The target is a putative protein from Hexamita inflata.

Target sequence: MTVAREFNKHPPKSHAMPDLSKLTLINVARARDASMPVVLVSMHTNSGECRNVAPFYVQLHDRFPRLYFLHISFQPYDEIISNFANIPELMQLNVAHDGSLMFKQFLFLRNTLAIPYMFIFNQNGTIIFEGHPLSKPVEGHLCRLSGQAVLNNTYRSPMRSVSQLKGTGTKGRAGSPLRSMVFK

Starting minibinder sequence: MSEEFKERLQKAEKLYDEFFDIYFSKGLNPNKEIYKSPQKKVLDAILNGEDPDEEFEEYKKFLEELRK

Predicted starting complex, target first:
């Protein structure tokens, strides 16, 4: 039948969320509620870009408590653990190991060569966005999913904060109380 | 899907894994090198039901050069 051959030449991409039960949590910053829309982000502990964007992930996690952000690495478990400190913000985020390589296959079938890469799923578990986490449309998607208002352009990729947020939150040299605030 | 299709996907996925291992072991950022990878050509051939042999050889040569 001609329909069957056309289907074989254009196999449908999976738009469904991968099975998160196949992942092993390394760090839990917020437990998942079944009602929470999911945002998946590919991560590699040796990626400088992942390190540079990580403060932004903490901002998203804090701003959108009704969304479940999960940072997933398909690196071997021991490599993730040994290099975890390369991205100190990971201790404030939900992080998982892709031991079954199910998430790597999801990336592969979508021809995803970029790390980091973000996937936003709606309430039904269907992809509504994929791309770089700093892409302009990301905030709008997150706001619509969470029912929050879109902020103005002040939240567009503030790369200036990466060095200032070196995992310690130090603002400067003298008189910084940030270390004591972290322990509150 | 046929067993041959599954085997071709598995071969391509292994090359995909090697791509990242090489890039990150060298401190490279794959986001900046995505236009050089033949990964899309390989995957498209497989998903379109075409013979991917030429694309596989291109990918293997790409990885060999990348290791240097």
């Amino acid at each position: 039948m001609t329909v069957a051959r056309e289907f074989n030449k254009h196999p449908p991409k999976s738009h469904a969320m991968p099975d998160l039960s196949k992942l092993t949590l390394i760090n839990v910053a917020r437990a998942r509620d079944a009602s929470m829309p999911v945002v998946l982000v590919s991560m590699h502990t040796n990626s400088g870009e992942c390190r540079n964007v990580a403060p932004f992930y903490v901002q998203l996690h804090d701003r959108f408590p009704r969304l479940y952000f999960l940072h997933i690495s398909f690196q071997p478990y021991d490599e993730i653990i040994s290099n975890f400190a390369n991205i100190p913000e990971l201790m404030q985020l939900n992080v998982a190991h892709d031991g079954s390589l199910m998430f790597k296959q999801f990336l592969f079938l979508r021809n995803t060569l970029a790390i980091p890469y973000m996937f936003i799923f709606n309430q039904n578990g269907t992809i509504i966005f994929e791309g770089h986490p700093l892409s302009k449309p990301v905030e709008g998607h997150l706001c619509r999913l969470s029912g929050q208002a879109v902020l103005n352009n002040t939240y567009r990729s503030p790369m200036r904060s990466v060095s200032q947020l070196k995992g310690t939150g130090t603002k400067g040299r003298a008189g910084s109380p940030l270390r004591s605030m972290v322990f509150k | 899907m046929s067993e041959e299709f599954k085997e071709r996907l598995q071969k391509a996925e292994k090359l995909y894994d090697e791509f990242f291992d090489i890039y990150f072991s060298k401190g490279l950022n794959p986001n900046k090198e995505i236009y050089k990878s033949p990964q899309k050509k390989v995957l498209d051939a497989i998903l379109n039901g075409e013979d991917p042999d030429e694309e596989f050889e291109e990918y293997k040569k790409f990885l060999e050069e990348l290791r240097k």

All structures and binding effects described here are computed predictions, not experimental measurements.

## Mutant 1: Q39D

Binder Q39, in helix 3, rests against the target's F108 and L113. With aspartate there, the design is predicted to bind much more weakly. The model cannot place the mutant reliably, probably because a short, charged side chain is costly to bury against hydrophobic residues.

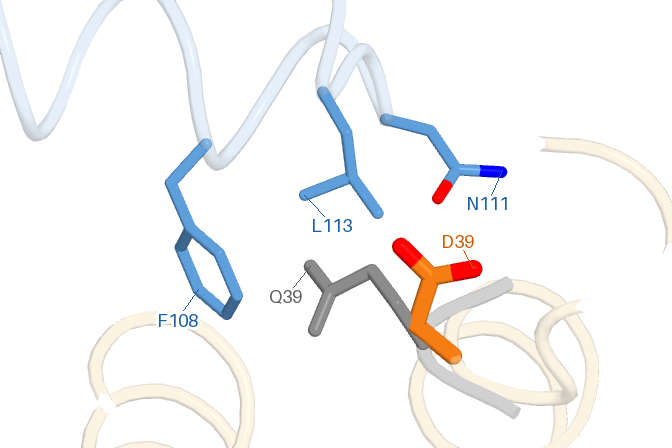
Q39D beside target F108, N111 and L113, with the old side chain gray, the new one orange and target residues blue. Here and below, any dashes link polar atoms that lie close in one sampled model; some don't hold up in repeat predictions, and the text doesn't count them.

## Mutant 2: D17L

In helix 1, binder D17 forms a salt bridge with target K104. Leucine is computed to be strongly unfavorable, and the binding mode becomes uncertain. Losing the charge that pairs with the lysine is the likely cause.

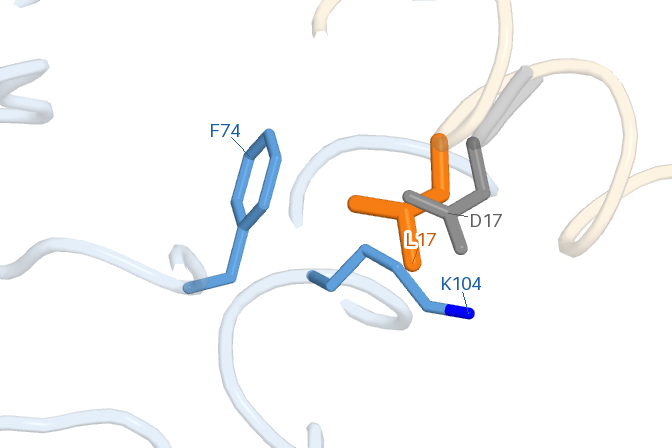
D17L with target F74 and K104.

## Mutant 3: Y16M

Binder Y16, in helix 1, contacts target K104, L107, F108 and L113 and hydrogen-bonds to the backbone of T112. The modelled interaction gets much weaker with methionine. No dependable placement emerges, which suggests that a flexible chain cannot replace the broad ring and its hydroxyl.

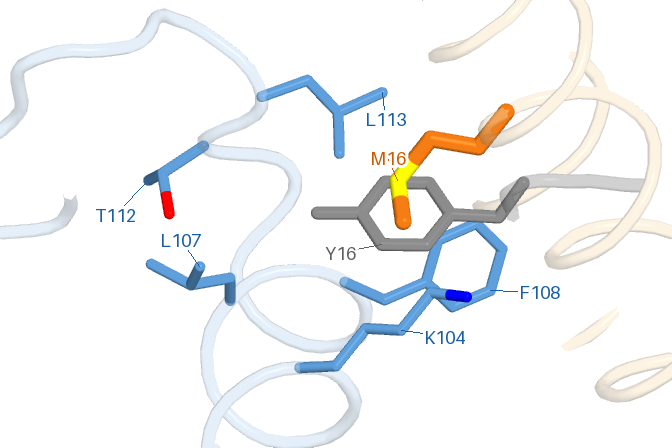
Y16M among target K104, L107, F108, T112 and L113.

## Mutant 4: L9K

Binder L9 lies against target F108 from helix 1. The lysine mutant scores below the starting design. Its position on the target is unresolved, and a charge presumably suits this aromatic surface less well than leucine does.

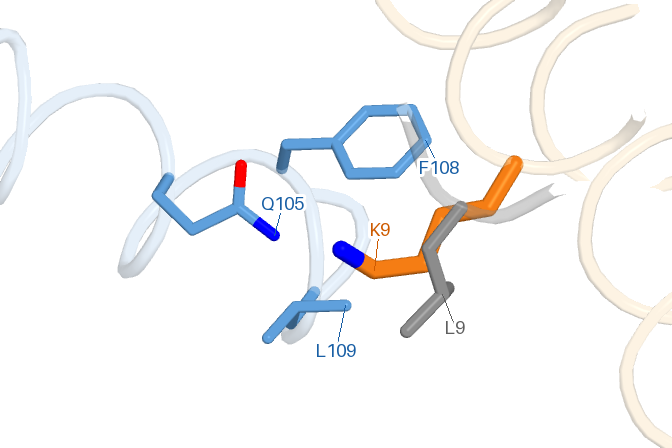
L9K near target Q105, F108 and L109.

## Mutant 5: Q39M

Methionine replaces binder Q39, the helix 3 residue touching target F108 and L113. The mutant is predicted to bind much more tightly and becomes the best design so far.

M39 keeps the same partners, and its nonpolar chain probably matches them better than an amide or a carboxylate. The binder also shifts, bringing its M1, F5 and L9 against target P11, L109 and Q105, respectively. Binder A12 leaves target F108, and binder Y16 gives up target L107 and the hydrogen bond to T112.

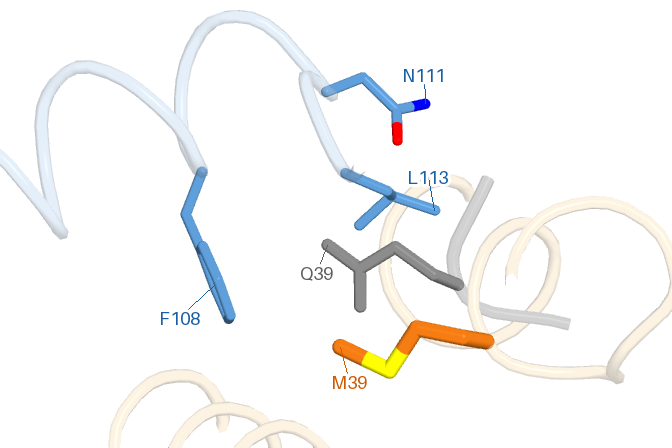
Q39M beside target F108, N111 and L113.

## Mutant 6: N29Q

In the Q39M design, the binder's loop residue N29 hydrogen-bonds to target E49. Glutamine scores far below the best design so far. The model no longer settles on a binding mode. Since the amide is retained, the extra length may be what disturbs the hydrogen bond or the loop.

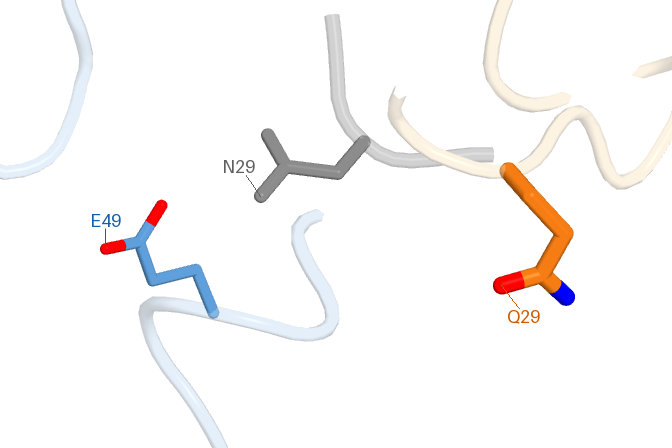
N29Q near target E49, with the mutant laid onto the earlier design's pose.

## Mutant 7: F20W

Binder F20, in helix 1, touches target I115. Tryptophan makes the modelled interaction much weaker.

W20 reaches target F74, L113 and A114 as well as I115, but the binder moves. Its M1, F5 and L9 lose the contacts that came with Q39M, and F5 meets target F7 instead. The earlier contacts of binder A12 with target F108 and binder Y16 with target T112 return. The larger ring seems to fit only by displacing helix 1.

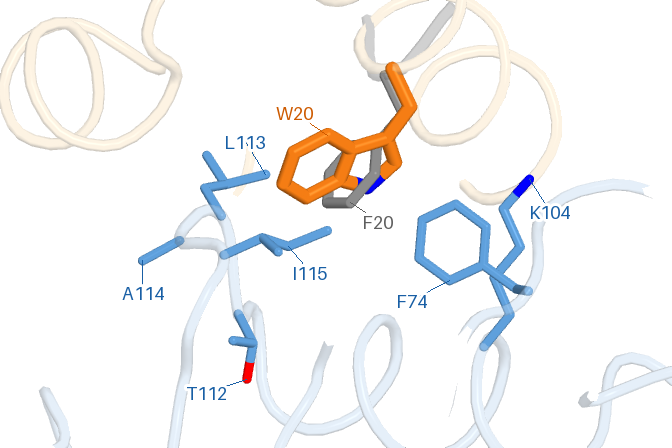
F20W among target F74, L113, A114 and I115, with the old binder laid onto the new pose.

## Mutant 8: K40R

From helix 3, binder K40 only grazes target N111 and L113. Arginine is computed to be unfavorable. It makes the same marginal contacts, while binder M1 loses target P11. These small differences do not clearly explain the result.

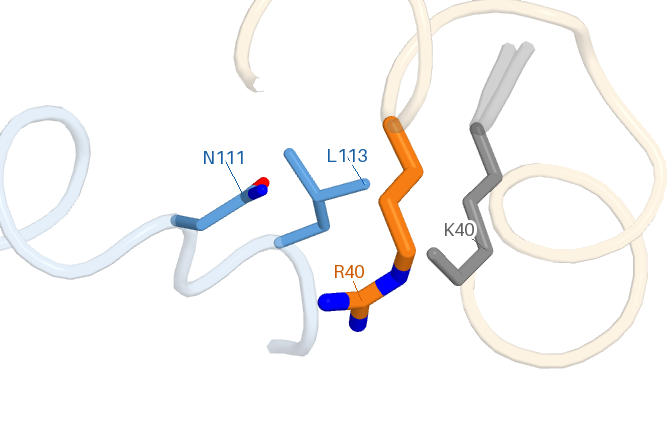
K40R near target N111 and L113.

## Mutant 9: I34Y

Binder I34, in helix 2, sits against target L113. The tyrosine mutant is predicted to bind far more weakly.

Y34 adds target A114, and in the shifted complex binder E13 forms a salt bridge with target K104. However, binder Y35 loses its hydrogen bond to the target's L113 backbone, and binder M1 and L9 leave target P11 and Q105. The ring may be too bulky beside this target loop.

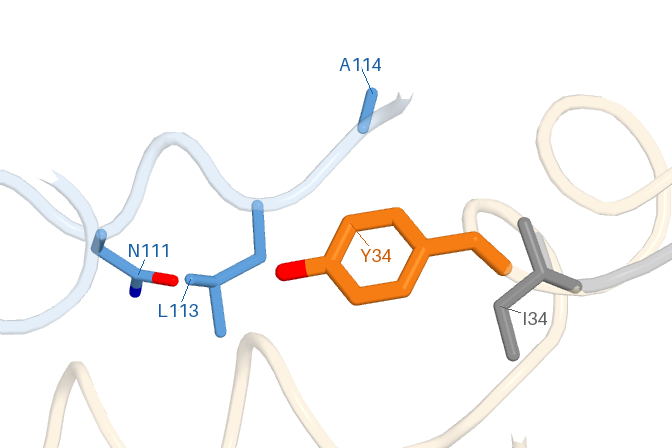
I34Y beside target N111, L113 and A114.

## Mutant 10: E13D

Binder E13, in helix 1, lies against target K104 and F108. Aspartate leaves predicted binding essentially unchanged, and the substitution is not kept. D13 retains both contacts and forms a salt bridge with K104, so this extra charge pair appears to bring little net benefit.

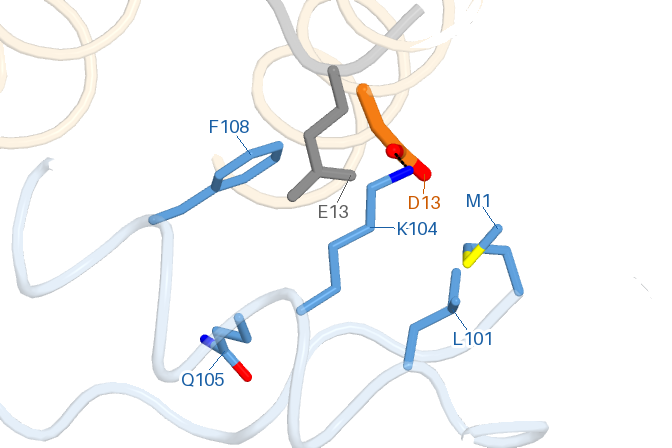
E13D near target L101, K104, Q105 and F108.

## Mutant 11: E13M

Methionine now replaces the same binder glutamate, next to target K104 and F108. The modelled interaction gets much stronger, making Q39M+E13M the best design so far.

M13 contacts target L101, K104, Q105 and F108, and its backbone hydrogen-bonds to K104. Binder L9 gains target L109 and binder K40 hydrogen-bonds to target N111, although binder M1 leaves target P11. A long nonpolar chain probably covers the leucine, the aromatic ring and the lysine's hydrocarbon stem better than either acid can.

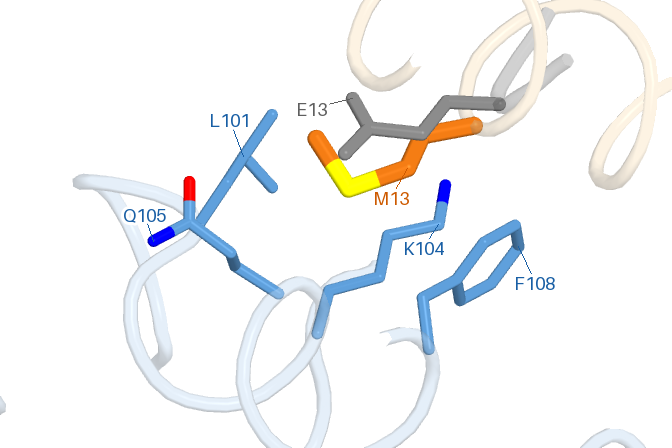
E13M among target L101, K104, Q105 and F108.

## Mutant 12: D51N

D51 lies in a binder loop and has no lasting contact with the target. Asparagine scores far below Q39M+E13M.

N51 also stays clear of the target, yet the binder shifts. Its F5 leaves target L109, and its M13 loses target L101 and the hydrogen bond to K104. Binder A12, Y16 and F19 regain their starting contacts with target F108, T112 and L113. The contacts do not reveal how this remote change acts.

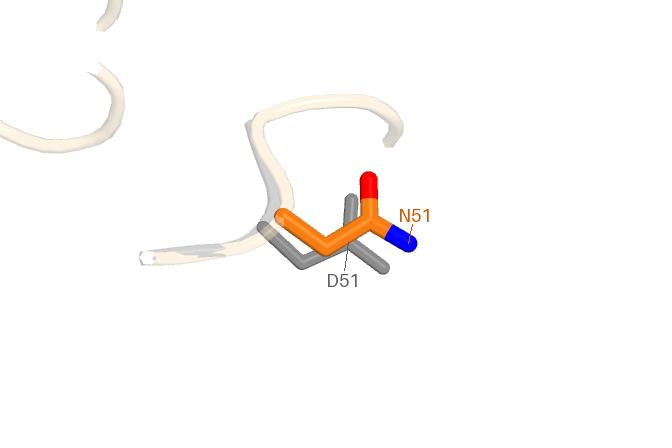
D51N with the old binder laid onto the new pose and no target residue close enough to draw.

## Mutant 13: Y35F

Binder Y35, in helix 2, lies against target L113 and A114 and hydrogen-bonds to their backbone. Without the hydroxyl, the design is predicted to bind more weakly.

F35 makes no persistent target contact, suggesting that the hydrogen bonds hold the ring in place. New contacts of binder Y16 with target I115 and binder K40 with target L113 do not compensate.

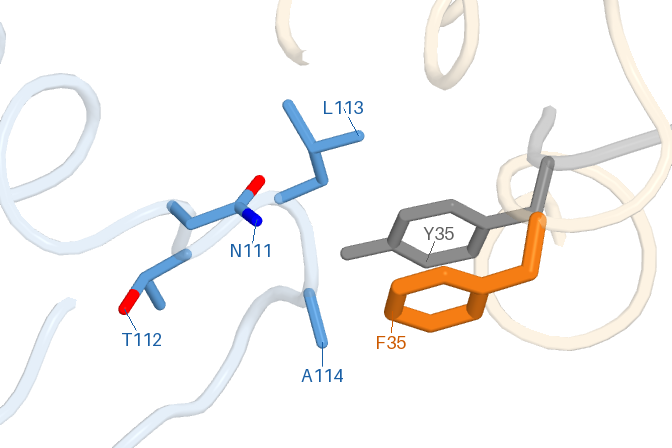
Y35F near target N111, T112, L113 and A114.

## Mutant 14: S2V

S2, at the binder's N-terminus, does not steadily touch the target. Valine is computed to be strongly unfavorable. It finds no stable partner either, and binder L9 loses target L109. Serine often caps the start of a helix, which valine cannot do, but that explanation is tentative.

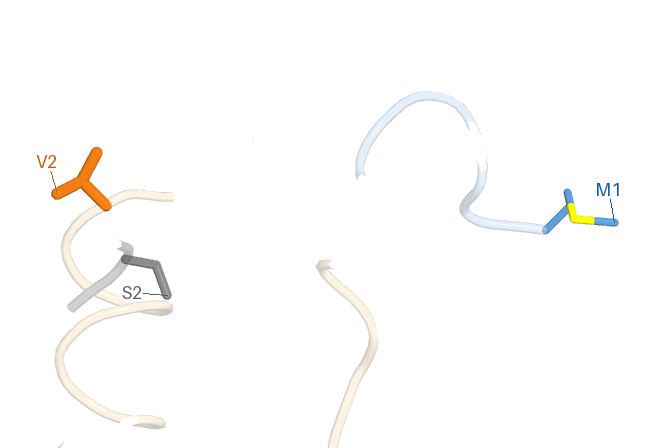
S2V near the target's M1.

## Mutant 15: D17E

Glutamate lengthens binder D17, the salt-bridge partner of target K104. The modelled interaction gets weaker.

E17 keeps the bridge and leans against the lysine, but the binder moves. Its F5 and L9 leave target L109 and its M13 leaves target L101, while its A12 and Y16 recover their starting contacts. Together with D17L, this suggests that both charge and reach matter here.

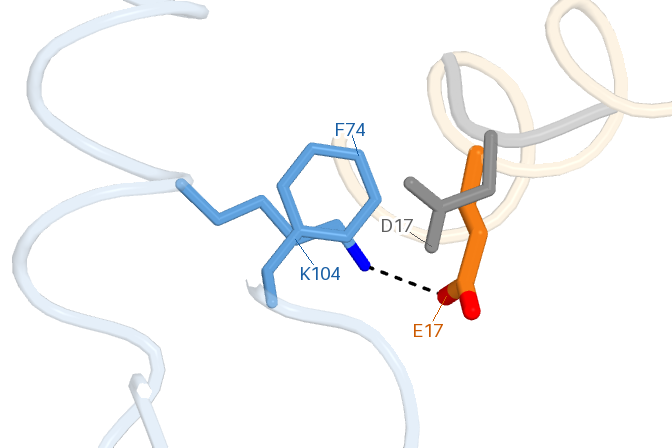
D17E near target F74 and K104, with the old binder laid onto the new pose.

## Mutant 16: N48D

Binder N48, in helix 3, has no regular partner on the target. The aspartate mutant scores below the best design so far.

D48 has no partner either, but the complex rearranges. Binder F5 and L9 lose target L109, and binder Y16 trades target F74 for the hydrogen bond to T112. Binder A12 and F19 return to target F108 and L113. Why the added charge has this effect is unclear.

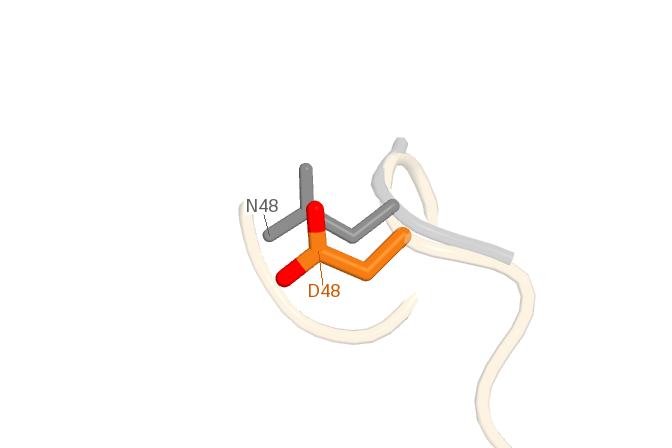
N48D with the old binder laid onto the new pose and no target residue close enough to draw.

## Mutant 17: F24P

Binder F24, in helix 1, covers target H44, N46 and S47. With proline, the design is predicted to bind much more weakly.

P24 touches only N46. Binder F20 picks up target H44 and F74, and binder K36 meets target L113, but binder Y16 loses target F74 and K104, and binder I34 loses target L113. Proline removes the aromatic surface and probably distorts the helix too.

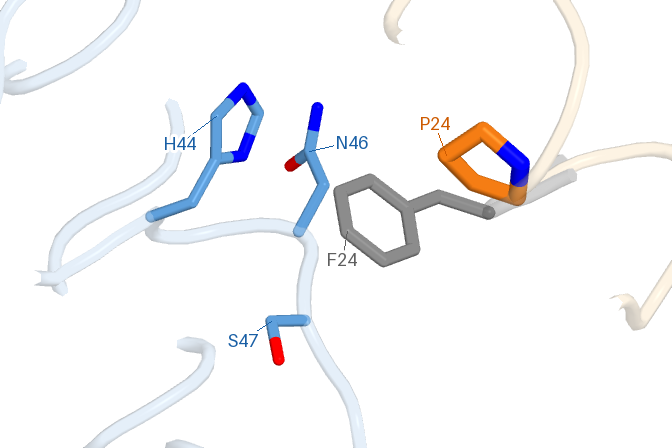
F24P beside target H44, N46 and S47.

## What the predictions favor

The best design overall is Q39M+E13M. It is predicted to bind much more tightly than the starting design, with a confidently modelled interface.

Final sequence: MSEEFKERLQKAMKLYDEFFDIYFSKGLNPNKEIYKSPMKKVLDAILNGEDPDEEFEEYKKFLEELRK

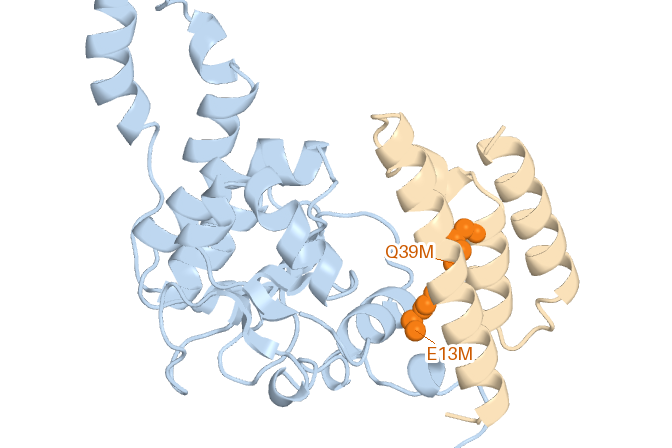
The final complex, with the target pale blue, the binder pale orange and the side chains that differ from the start as orange spheres.

The predictions favor nonpolar cover for the target's surface around L101, F108, L109 and L113. Methionines at binder positions 13 and 39 provide it, supported by F5, L9, L43 and L47. Binder positions 9 and 39 fare poorly with the charges tried, and an acid at 13 falls well short of methionine.

Aromatic side chains are favored at binder Y16, across target F74, K104, F108 and L113, and at binder F24, over target H44, N46 and S47. Extra bulk at binder F20 or I34 is unfavorable, even though it adds local contacts.

The polar contacts appear to need exact geometry: a short acid at binder 17 for target K104, asparagine at binder 29 for target E49, and the binder's Y35 hydroxyl for the target backbone at L113 and A114. Lysine is preferred to arginine at binder 40, beside target N111. Binder D21 remains close to the like charge of target E79, and no mutant tests that position.

The predictions also argue against proline at binder 24 and against assuming that binder S2, N48 and D51 can change freely because they lie off the interface. Several unfavorable mutants restore the starting contacts of binder A12 and Y16 while pulling binder F5 off target L109, so that shift is worth treating as a warning sign.